# Designing an antibody Fv against mannitol-specific enzyme IIA

The target is the mannitol-specific phosphotransferase enzyme IIA component, a phosphate-relaying protein in bacterial mannitol uptake. The site combines helices and neighbouring loops, with exposed hydrophobic side chains among polar and charged ones.

Target sequence: MSNVLEPAQIRVGGIASSVEEAIAEAAGILVAAGAVTPEYQGYMLEREKSVSTYMGNLLAIPHGTNEGKDTILDSALSFVRYDAPIDWAGNEVRFVVGIAGKDGGHLEILSKIAIIFSDDDEVQKLLDAPDAEALYALLAEVNEA

Starting Fv: VH: QVQLQESGPGLVAPSQSLSITCTVSGFSLKKSEVNWVRQPPGKGLEWLGMIRGGGDTDYNSALKSRLSISKDNSKSQVFLKMNSLHTDDTARYYCARELFYFFDYWGQGTTVTVSS VL: DIVLTQSPASLSASVGETVTITCRASGNIGQFLAWYQQKQGKSPQLLVYYVDSLADGVPSRFSGSGSGTQYSLKINSLQPDDFGSYYCQHSSDSTTFGGGTKLEIK

Backbone model:
Amino acid sequence: MSNVLEPAQIRVGGIASSVEEAIAEAAGILVAAGAVTPEYQGYMLEREKSVSTYMGNLLAIPHGTNEGKDTILDSALSFVRYDAPIDWAGNEVRFVVGIAGKDGGHLEILSKIAIIFSDDDEVQKLLDAPDAEALYALLAEVNEA
Amino acid sequence: QVQLQESGPGLVAPSQSLSITCTVSGFSLKKSEVNWVRQPPGKGLEWLGMIRGGGDTDYNSALKSRLSISKDNSKSQVFLKMNSLHTDDTARYYCARELFYFFDYWGQGTTVTVSS
Amino acid sequence: DIVLTQSPASLSASVGETVTITCRASGNIGQFLAWYQQKQGKSPQLLVYYVDSLADGVPSRFSGSGSGTQYSLKINSLQPDDFGSYYCQHSSDSTTFGGGTKLEIK
Repeated sequence: MSNVLEPAQIRVGGIASSVEEAIAEAAGILVAAGAVTPEYQGYMLEREKSVSTYMGNLLAIPHGTNEGKDTILDSALSFVRYDAPIDWAGNEVRFVVGIAGKDGGHLEILSKIAIIFSDDDEVQKLLDAPDAEALYALLAEVNEA
Repeated sequence: QVQLQESGPGLVAPSQSLSITCTVSGFSLKKSEVNWVRQPPGKGLEWLGMIRGGGDTDYNSALKSRLSISKDNSKSQVFLKMNSLHTDDTARYYCARELFYFFDYWGQGTTVTVSS
Repeated sequence: DIVLTQSPASLSASVGETVTITCRASGNIGQFLAWYQQKQGKSPQLLVYYVDSLADGVPSRFSGSGSGTQYSLKINSLQPDDFGSYYCQHSSDSTTFGGGTKLEIK
């Protein structure tokens, strides 16, 4: 099973300042990784408009609607940390994790993320990490079987 | 493969205590959240409580005084204890793995009958 | 504590029909709503998570929707295998289930 996260899919200083821009940034990373077609971005935005993907604990998990499943080419995630929080439907977000799960891979990816973000101490380490390599080391478990 | 399997006493007298073991495989209890749910015959699902990877617990507020959840990570086992049983506690008891606010895997359940 | 009110409590329908089951929350629960299917004599199985995401292997004739306090599960073109009970669920520090909907063949 190939890795769902590589260092190139991690951004320490995300440039977006709005939900729409953050979704575009996440989608762009997934496109560059070869995981999705460019059309996936529209499905991610559509899903966020339906009901927000805010998870609590400074996290949002934008992902596409079920109608967009054919735009997913491979399972992957993107990870962007923002220095300035994004106002995400009235909530502060510092982490935007874009998710693409091919052929039922969403739950597998989500299980890997849930281990990390369910632990407040681990979330604090993600906030304090000095660079992308430190973030990748903290996130390495997402690639474990 | 992720699996959960409950093991319990079958028949228990009123006023006594219930002990059920959930044995898991295919995942680590140190990194996972496990929930207990019961279902009386012909009735709906009732959440009982949960234990987190670090050992912290939460309980159904209506049942909290009678419940205790613990685990043994090295044996891959989660334990449910319920004191002061009533006949209303007759149910099928399930353990389930929680994945970020929903339950992705359930055990097959074990039936406990509380009867004199 | 959040209370989930599920309706109807029971529903009779024929193969090929479309049905909708509703779940009302006593407060805003955002995306943190799931649906489970339970066939007679079996354990519950995850059907839908985060309002509208289908669990692995769930056919596209199932769909979830809603936001805030009002949520729905829709089953298009009912198949014989779809009859059973359905439960909505919300989880935070604690977990609550709706009262259930029993879907029976007419």

Binder residues are marked HC (heavy chain) or LC (light chain) and numbered sequentially along each chain, not by an antibody numbering scheme. The structures are predictions, and every binding outcome is computed from them rather than measured.

In the starting model, CDR-H3 lies against target M55 and the helical stretch from L107 to F117, with CDR-H1 beside target I115 and E141. The light chain reaches target R47, the loop from V51 to M55, and H106, L107 and L110. Each step modifies the template, meaning the best design so far, and is compared with it.

## CDR-H2 and the CDR-L2 region

Problem: Step 1 makes HC G54->K in CDR-H2. How does the variant compare with the template?

Solution: It is expected to be a stronger binder and becomes the template. The glycine has no consistent contact, while the lysine just grazes target D119. So light a touch explains little, but a long, positive side chain may benefit from the acidic surroundings of target D119 and D120.

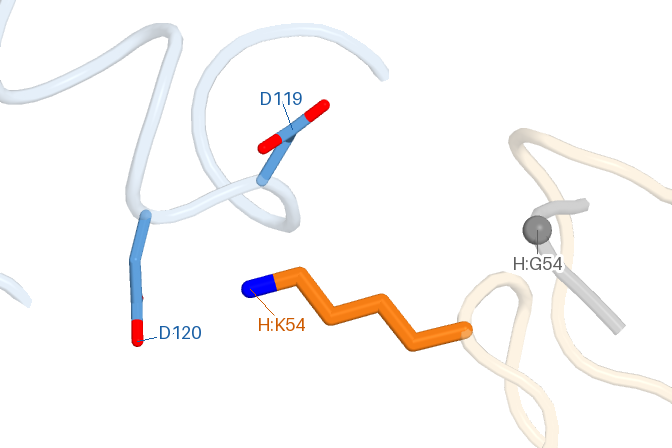
HC G54->K near target D119 and D120, with the old side chain in gray, the new one in orange and target residues in blue. Dashes in these pictures mark polar contacts in a single prediction; the description keeps to bonds found in a majority of the models.

Problem: Step 2 makes LC Y49->Q, in the framework next to CDR-L2. What happens to predicted binding?

Solution: The substitution is predicted to weaken binding greatly, so the template stays. The tyrosine covers target L107 and L110, whereas glutamine reaches only L107. HC F102 also loses both leucines, and HC K31 loses target I115. New contacts from HC K54, F100 and Y101 do not compensate. A polar amide probably suits this hydrophobic patch poorly.

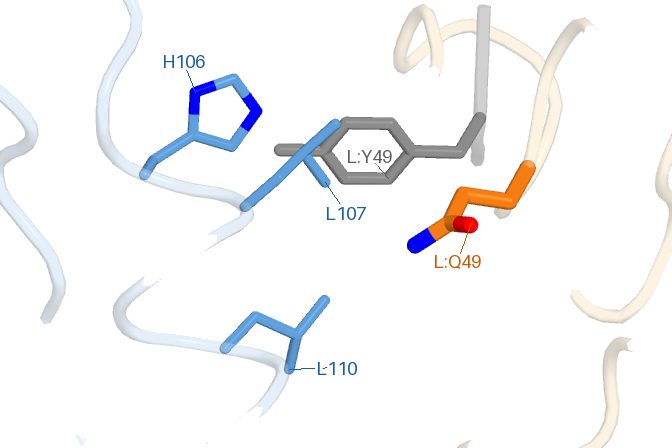
LC Y49->Q beside target H106, L107 and L110.

Problem: Step 3 makes LC S53->D in CDR-L2. Where does it rank?

Solution: It ranks about level with the template and is not kept. Serine only brushes target H63, while aspartate rests against it, hydrogen bonds to it and forms a salt bridge with target R47. LC D52 also gains a hydrogen bond to target S50. However, LC Q31 loses its hydrogen bond to target R47 and its packing against T53, and LC Y50 loses target I61. The gains and losses appear to cancel.

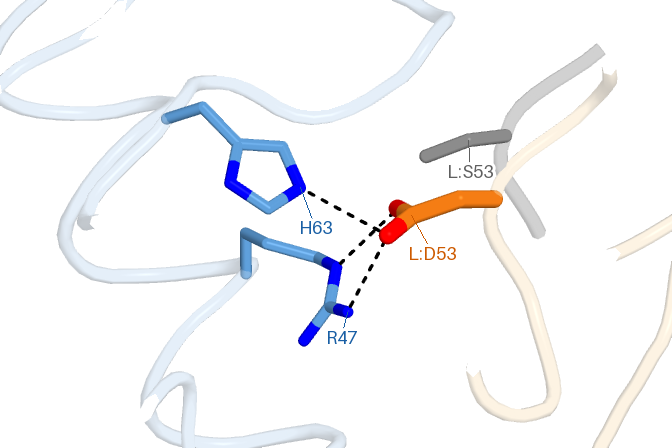
LC S53->D with target R47 and H63.

## CDR-H3, CDR-L1 and CDR-H1

Problem: Step 4 makes HC Y101->L in CDR-H3. How is affinity expected to respond?

Solution: This substitution is expected to reduce affinity and is dropped. The tyrosine makes only glancing contact with target M55, and leucine makes none that persists. That small loss hardly explains the result, though the ring may help support the loop.

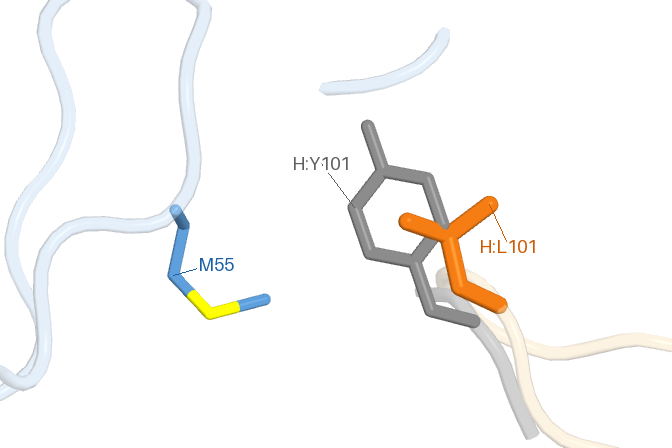
HC Y101->L near target M55.

Problem: Step 5 makes LC F32->V in CDR-L1. What is the prediction?

Solution: The variant is expected to be a much weaker binder, leaving the template in place. Phenylalanine lies against target M55, a favourable pairing of an aromatic ring with methionine. With valine, the binder cannot be placed reliably, so its contacts are unknown. The short, branched side chain plausibly fails to fill the ring's space.

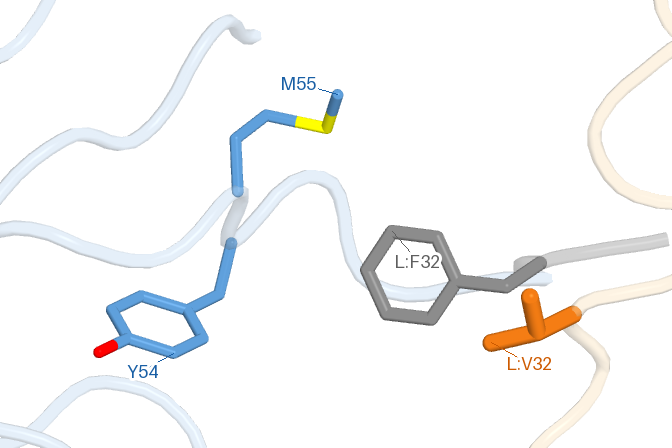
LC F32->V beside target Y54 and M55.

Problem: Step 6 makes HC K31->Y in CDR-H1. How does the design fare?

Solution: It ranks lower, and the lysine stays. Both side chains lie against target I115, but only lysine forms a salt bridge with target E141. Losing that charge pair is the likely cost.

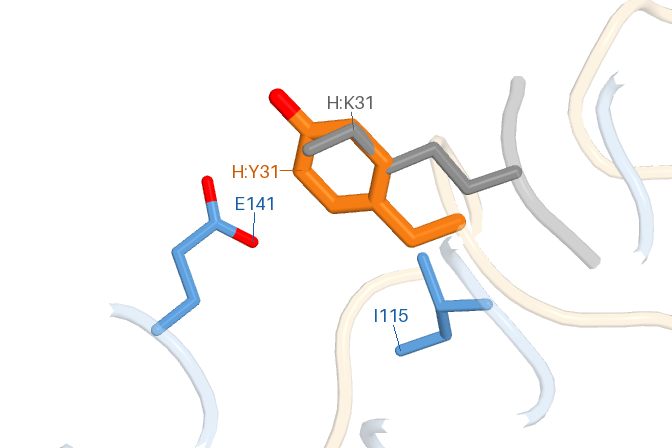
HC K31->Y with target I115 and E141.

## Across both chains

Problem: Step 7 combines HC K54->R + HC F100->P + LC D52->N. What is their joint effect?

Solution: Together they are predicted to weaken binding, and none is kept. HC R54 turns a faint contact with target D119 into a salt bridge. But HC F100 spans target M55, L59, I113, A114 and F117, of which proline retains only A114. LC N52 keeps the contacts with target R47 and N66, with a hydrogen bond replacing the salt bridge to R47. Target I115 passes from HC K31 to HC L99. The lost packing and light-chain charge are both plausible causes, and this step cannot separate them.

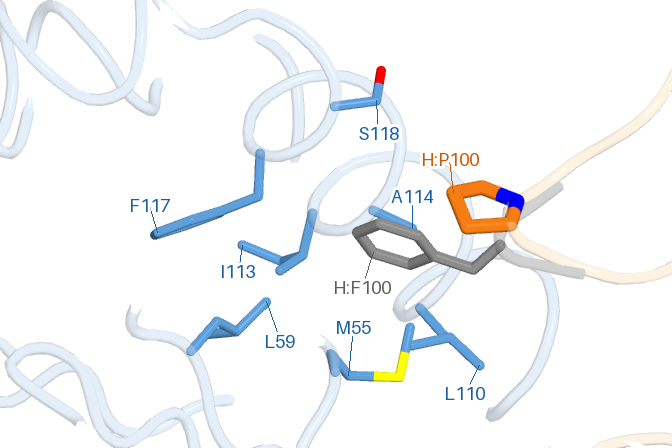
HC F100->P among target M55, L59, I113, A114 and F117.

Problem: Step 8 combines HC F102->H + LC Y49->A + LC D56->E. How does this variant compare?

Solution: Predicted affinity is essentially unchanged, and the template stays. HC F102 and LC Y49 both cover target L107 and L110. Histidine merely skims L107, and alanine keeps L107 alone. LC E56 loses the aspartate's faint contacts with target G104 and L107.

The binder also shifts. LC Y50 gains target L107, LC Q31 gains target M55 and HC L99 gains target I115, while HC K31 loses target I115 and E141 and HC F100 loses target L59. This rearrangement may offset the losses, and it shows that a ring at LC position 49 is not indispensable in every context.

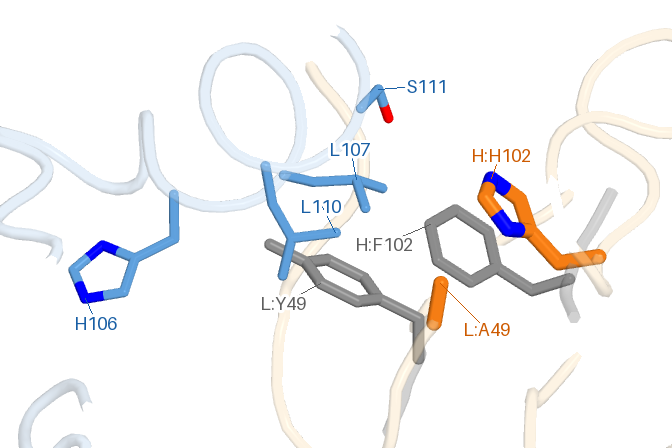
LC Y49->A + HC F102->H near target H106, L107, L110 and S111.

Problem: Step 9 combines HC L99->N + LC G30->I + LC Y49->L. Where does it rank?

Solution: It ranks far lower and is discarded. In the template, HC L99 sits against target S111, LC G30 is at the fringe of target V51, and LC Y49 covers target L107 and L110. The variant yields no dependable binding geometry. Added polarity in CDR-H3, crowding in CDR-L1 or altered packing against the leucines could each contribute.

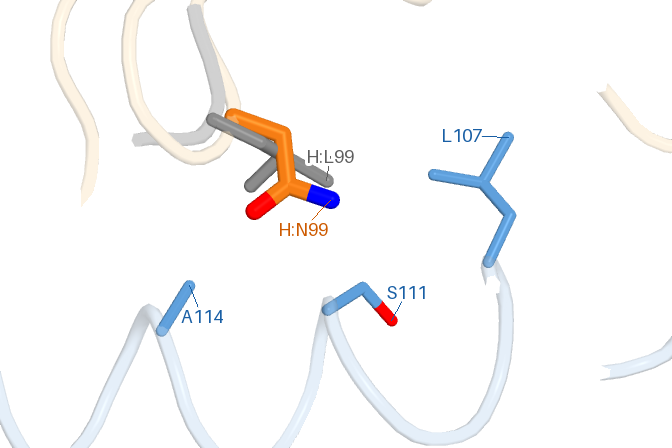
HC L99->N, laid onto the template's pose, with target L107, S111 and A114.

Problem: Step 10 combines HC K30->S + HC K54->G + HC F100->L. What is expected of affinity?

Solution: The combination is expected to reduce affinity and is not carried forward. HC position 30 has no lasting contact before or after. HC G54 undoes step 1, removing the light touch on target D119. HC L100 keeps target M55 and A114 but loses L59, I113 and F117. Either the reversion or the thinner packing could account for the decline.

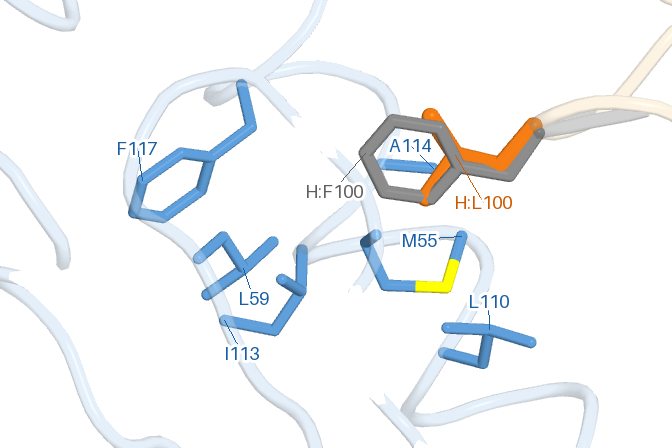
HC F100->L among target M55, L59, I113, A114 and F117.

Problem: Step 11 combines HC K54->N + LC Y50->W + LC S53->Y. How does the design fare?

Solution: It is expected to be a weaker binder, so the template stands. LC W50 preserves the tyrosine's backbone hydrogen bond with target R47 and its packing against M55, I61 and L110, and adds H63. LC Y53 meets target H63 more fully than serine does. Meanwhile, HC N54 no longer reaches target D119, HC F100 loses target F117 and HC F102 loses target L110. The larger rings may disturb the heavy chain's fit, but the missing lysine is another candidate.

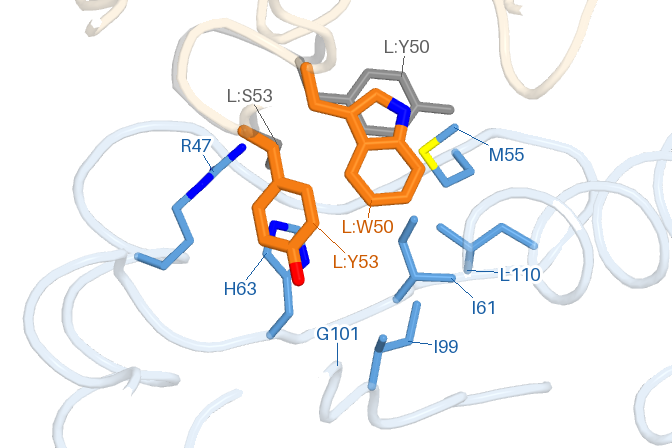
LC Y50->W + LC S53->Y near target R47, M55, I61, H63 and L110.

## Around CDR-H2 and CDR-H3

Problem: Step 12 makes HC K54->A. What happens to predicted binding?

Solution: Alanine is predicted to weaken binding, and lysine is retained. The marginal contact with target D119 disappears. Alongside step 1, this suggests that the benefit comes from lysine's charge or reach, rather than from simply replacing a flexible glycine. Arginine offers both, but the other substitutions in step 7 obscure its effect.

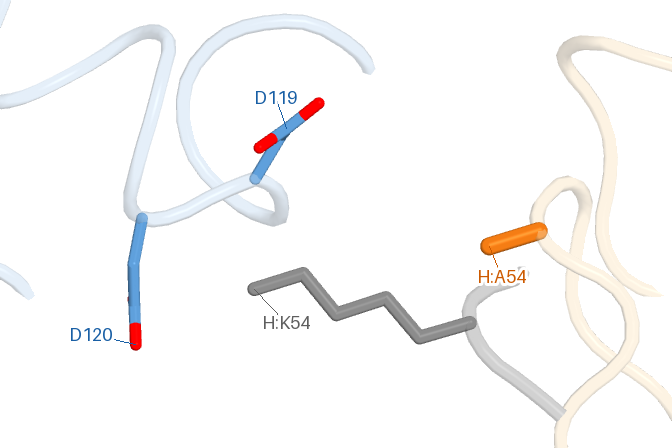
HC K54->A near target D119 and D120.

Problem: Step 13 combines HC G53->N + HC F100->K + LC Y49->F. What is their joint effect?

Solution: They are expected to enhance affinity, and all three enter the template. HC N53 hydrogen bonds to the backbone of target S118, where glycine has no regular contact. HC K100 gives up target L59, I113 and F117 but still lies along M55 and A114, and it hydrogen bonds to the M55 backbone. LC F49 keeps target L107 and L110 and adds H106, while HC L99 gains target I115. The new backbone bonds may outweigh the lost packing, although no single substitution can be credited from this step.

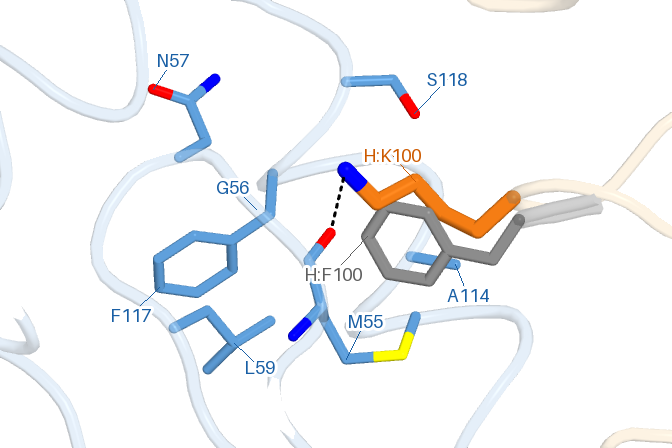
HC F100->K among target M55, G56, N57, L59, A114 and F117.

Problem: Step 14 makes HC K100->L. How does it compare with the template?

Solution: The variant ranks lower, so lysine stays. Leucine keeps the packing against target M55 and A114 but has no side-chain donor for the M55 backbone. HC L99 also loses target I115. Lysine seems to suit this spot because its hydrocarbon stem packs while its amino tip hydrogen bonds. Leucine and proline offer neither that tip nor phenylalanine's broad coverage.

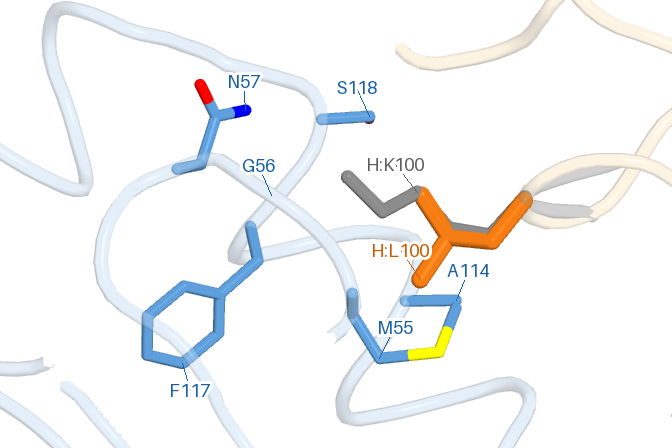
HC K100->L near target M55, G56, N57 and A114.

Problem: Step 15 makes HC L99->I in CDR-H3. What is the prediction?

Solution: Predicted binding is about the same, and the template keeps leucine. Both side chains rest against target S111 and I115, so this position appears to tolerate either branching pattern.

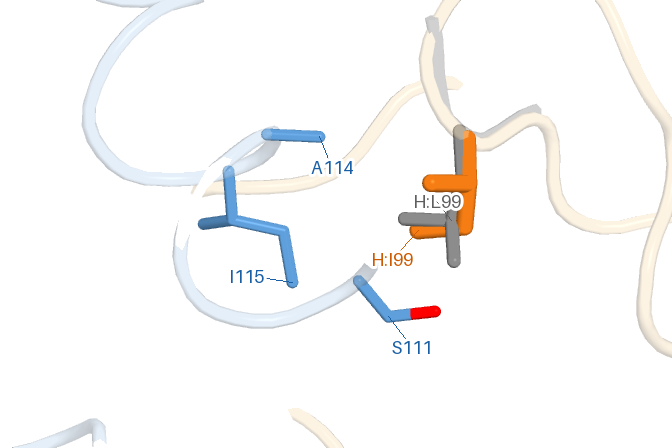
HC L99->I beside target S111, A114 and I115.

## The whole interface

The best design is the template from step 13, carrying HC G53->N + HC G54->K + HC F100->K + LC Y49->F. It ranks far higher than the starting Fv, and its interface is modelled with confidence.

Final Fv: VH: QVQLQESGPGLVAPSQSLSITCTVSGFSLKKSEVNWVRQPPGKGLEWLGMIRNKGDTDYNSALKSRLSISKDNSKSQVFLKMNSLHTDDTARYYCARELKYFFDYWGQGTTVTVSS VL: DIVLTQSPASLSASVGETVTITCRASGNIGQFLAWYQQKQGKSPQLLVFYVDSLADGVPSRFSGSGSGTQYSLKINSLQPDDFGSYYCQHSSDSTTFGGGTKLEIK

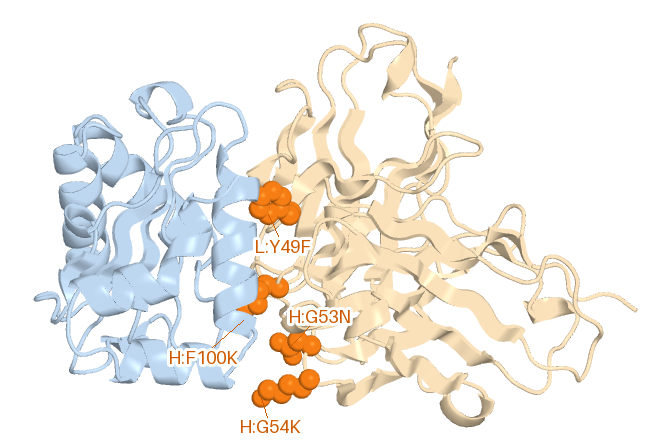
The final complex, with the target in pale blue, the binder in pale orange and side chains that differ from the start as orange spheres.

The predictions favor aromatic cover for the target's hydrophobic surface: LC F32 on target M55, LC Y50 on target M55, I61 and L110, and LC F49 with HC F102 on target L107 and L110. Leucine or isoleucine serves at HC position 99, against target S111 and I115. HC Y101 is also worth keeping despite its minimal contact.

Around that core, the predictions favor lysine at HC position 31 for target E141, at HC position 54 near target D119, and, over leucine, at HC position 100 for the target M55 backbone. HC N53 bonds to the target S118 backbone, and LC Q31 and D52 engage target R47, though none of these is tested alone.

The clearest things to avoid are valine at LC position 32 and glutamine at LC position 49, followed by uncharged replacements for those lysines. Extra contacts at LC positions 50 and 53 bring no predicted gain in the variants tried, and they come with lost contacts elsewhere on the target.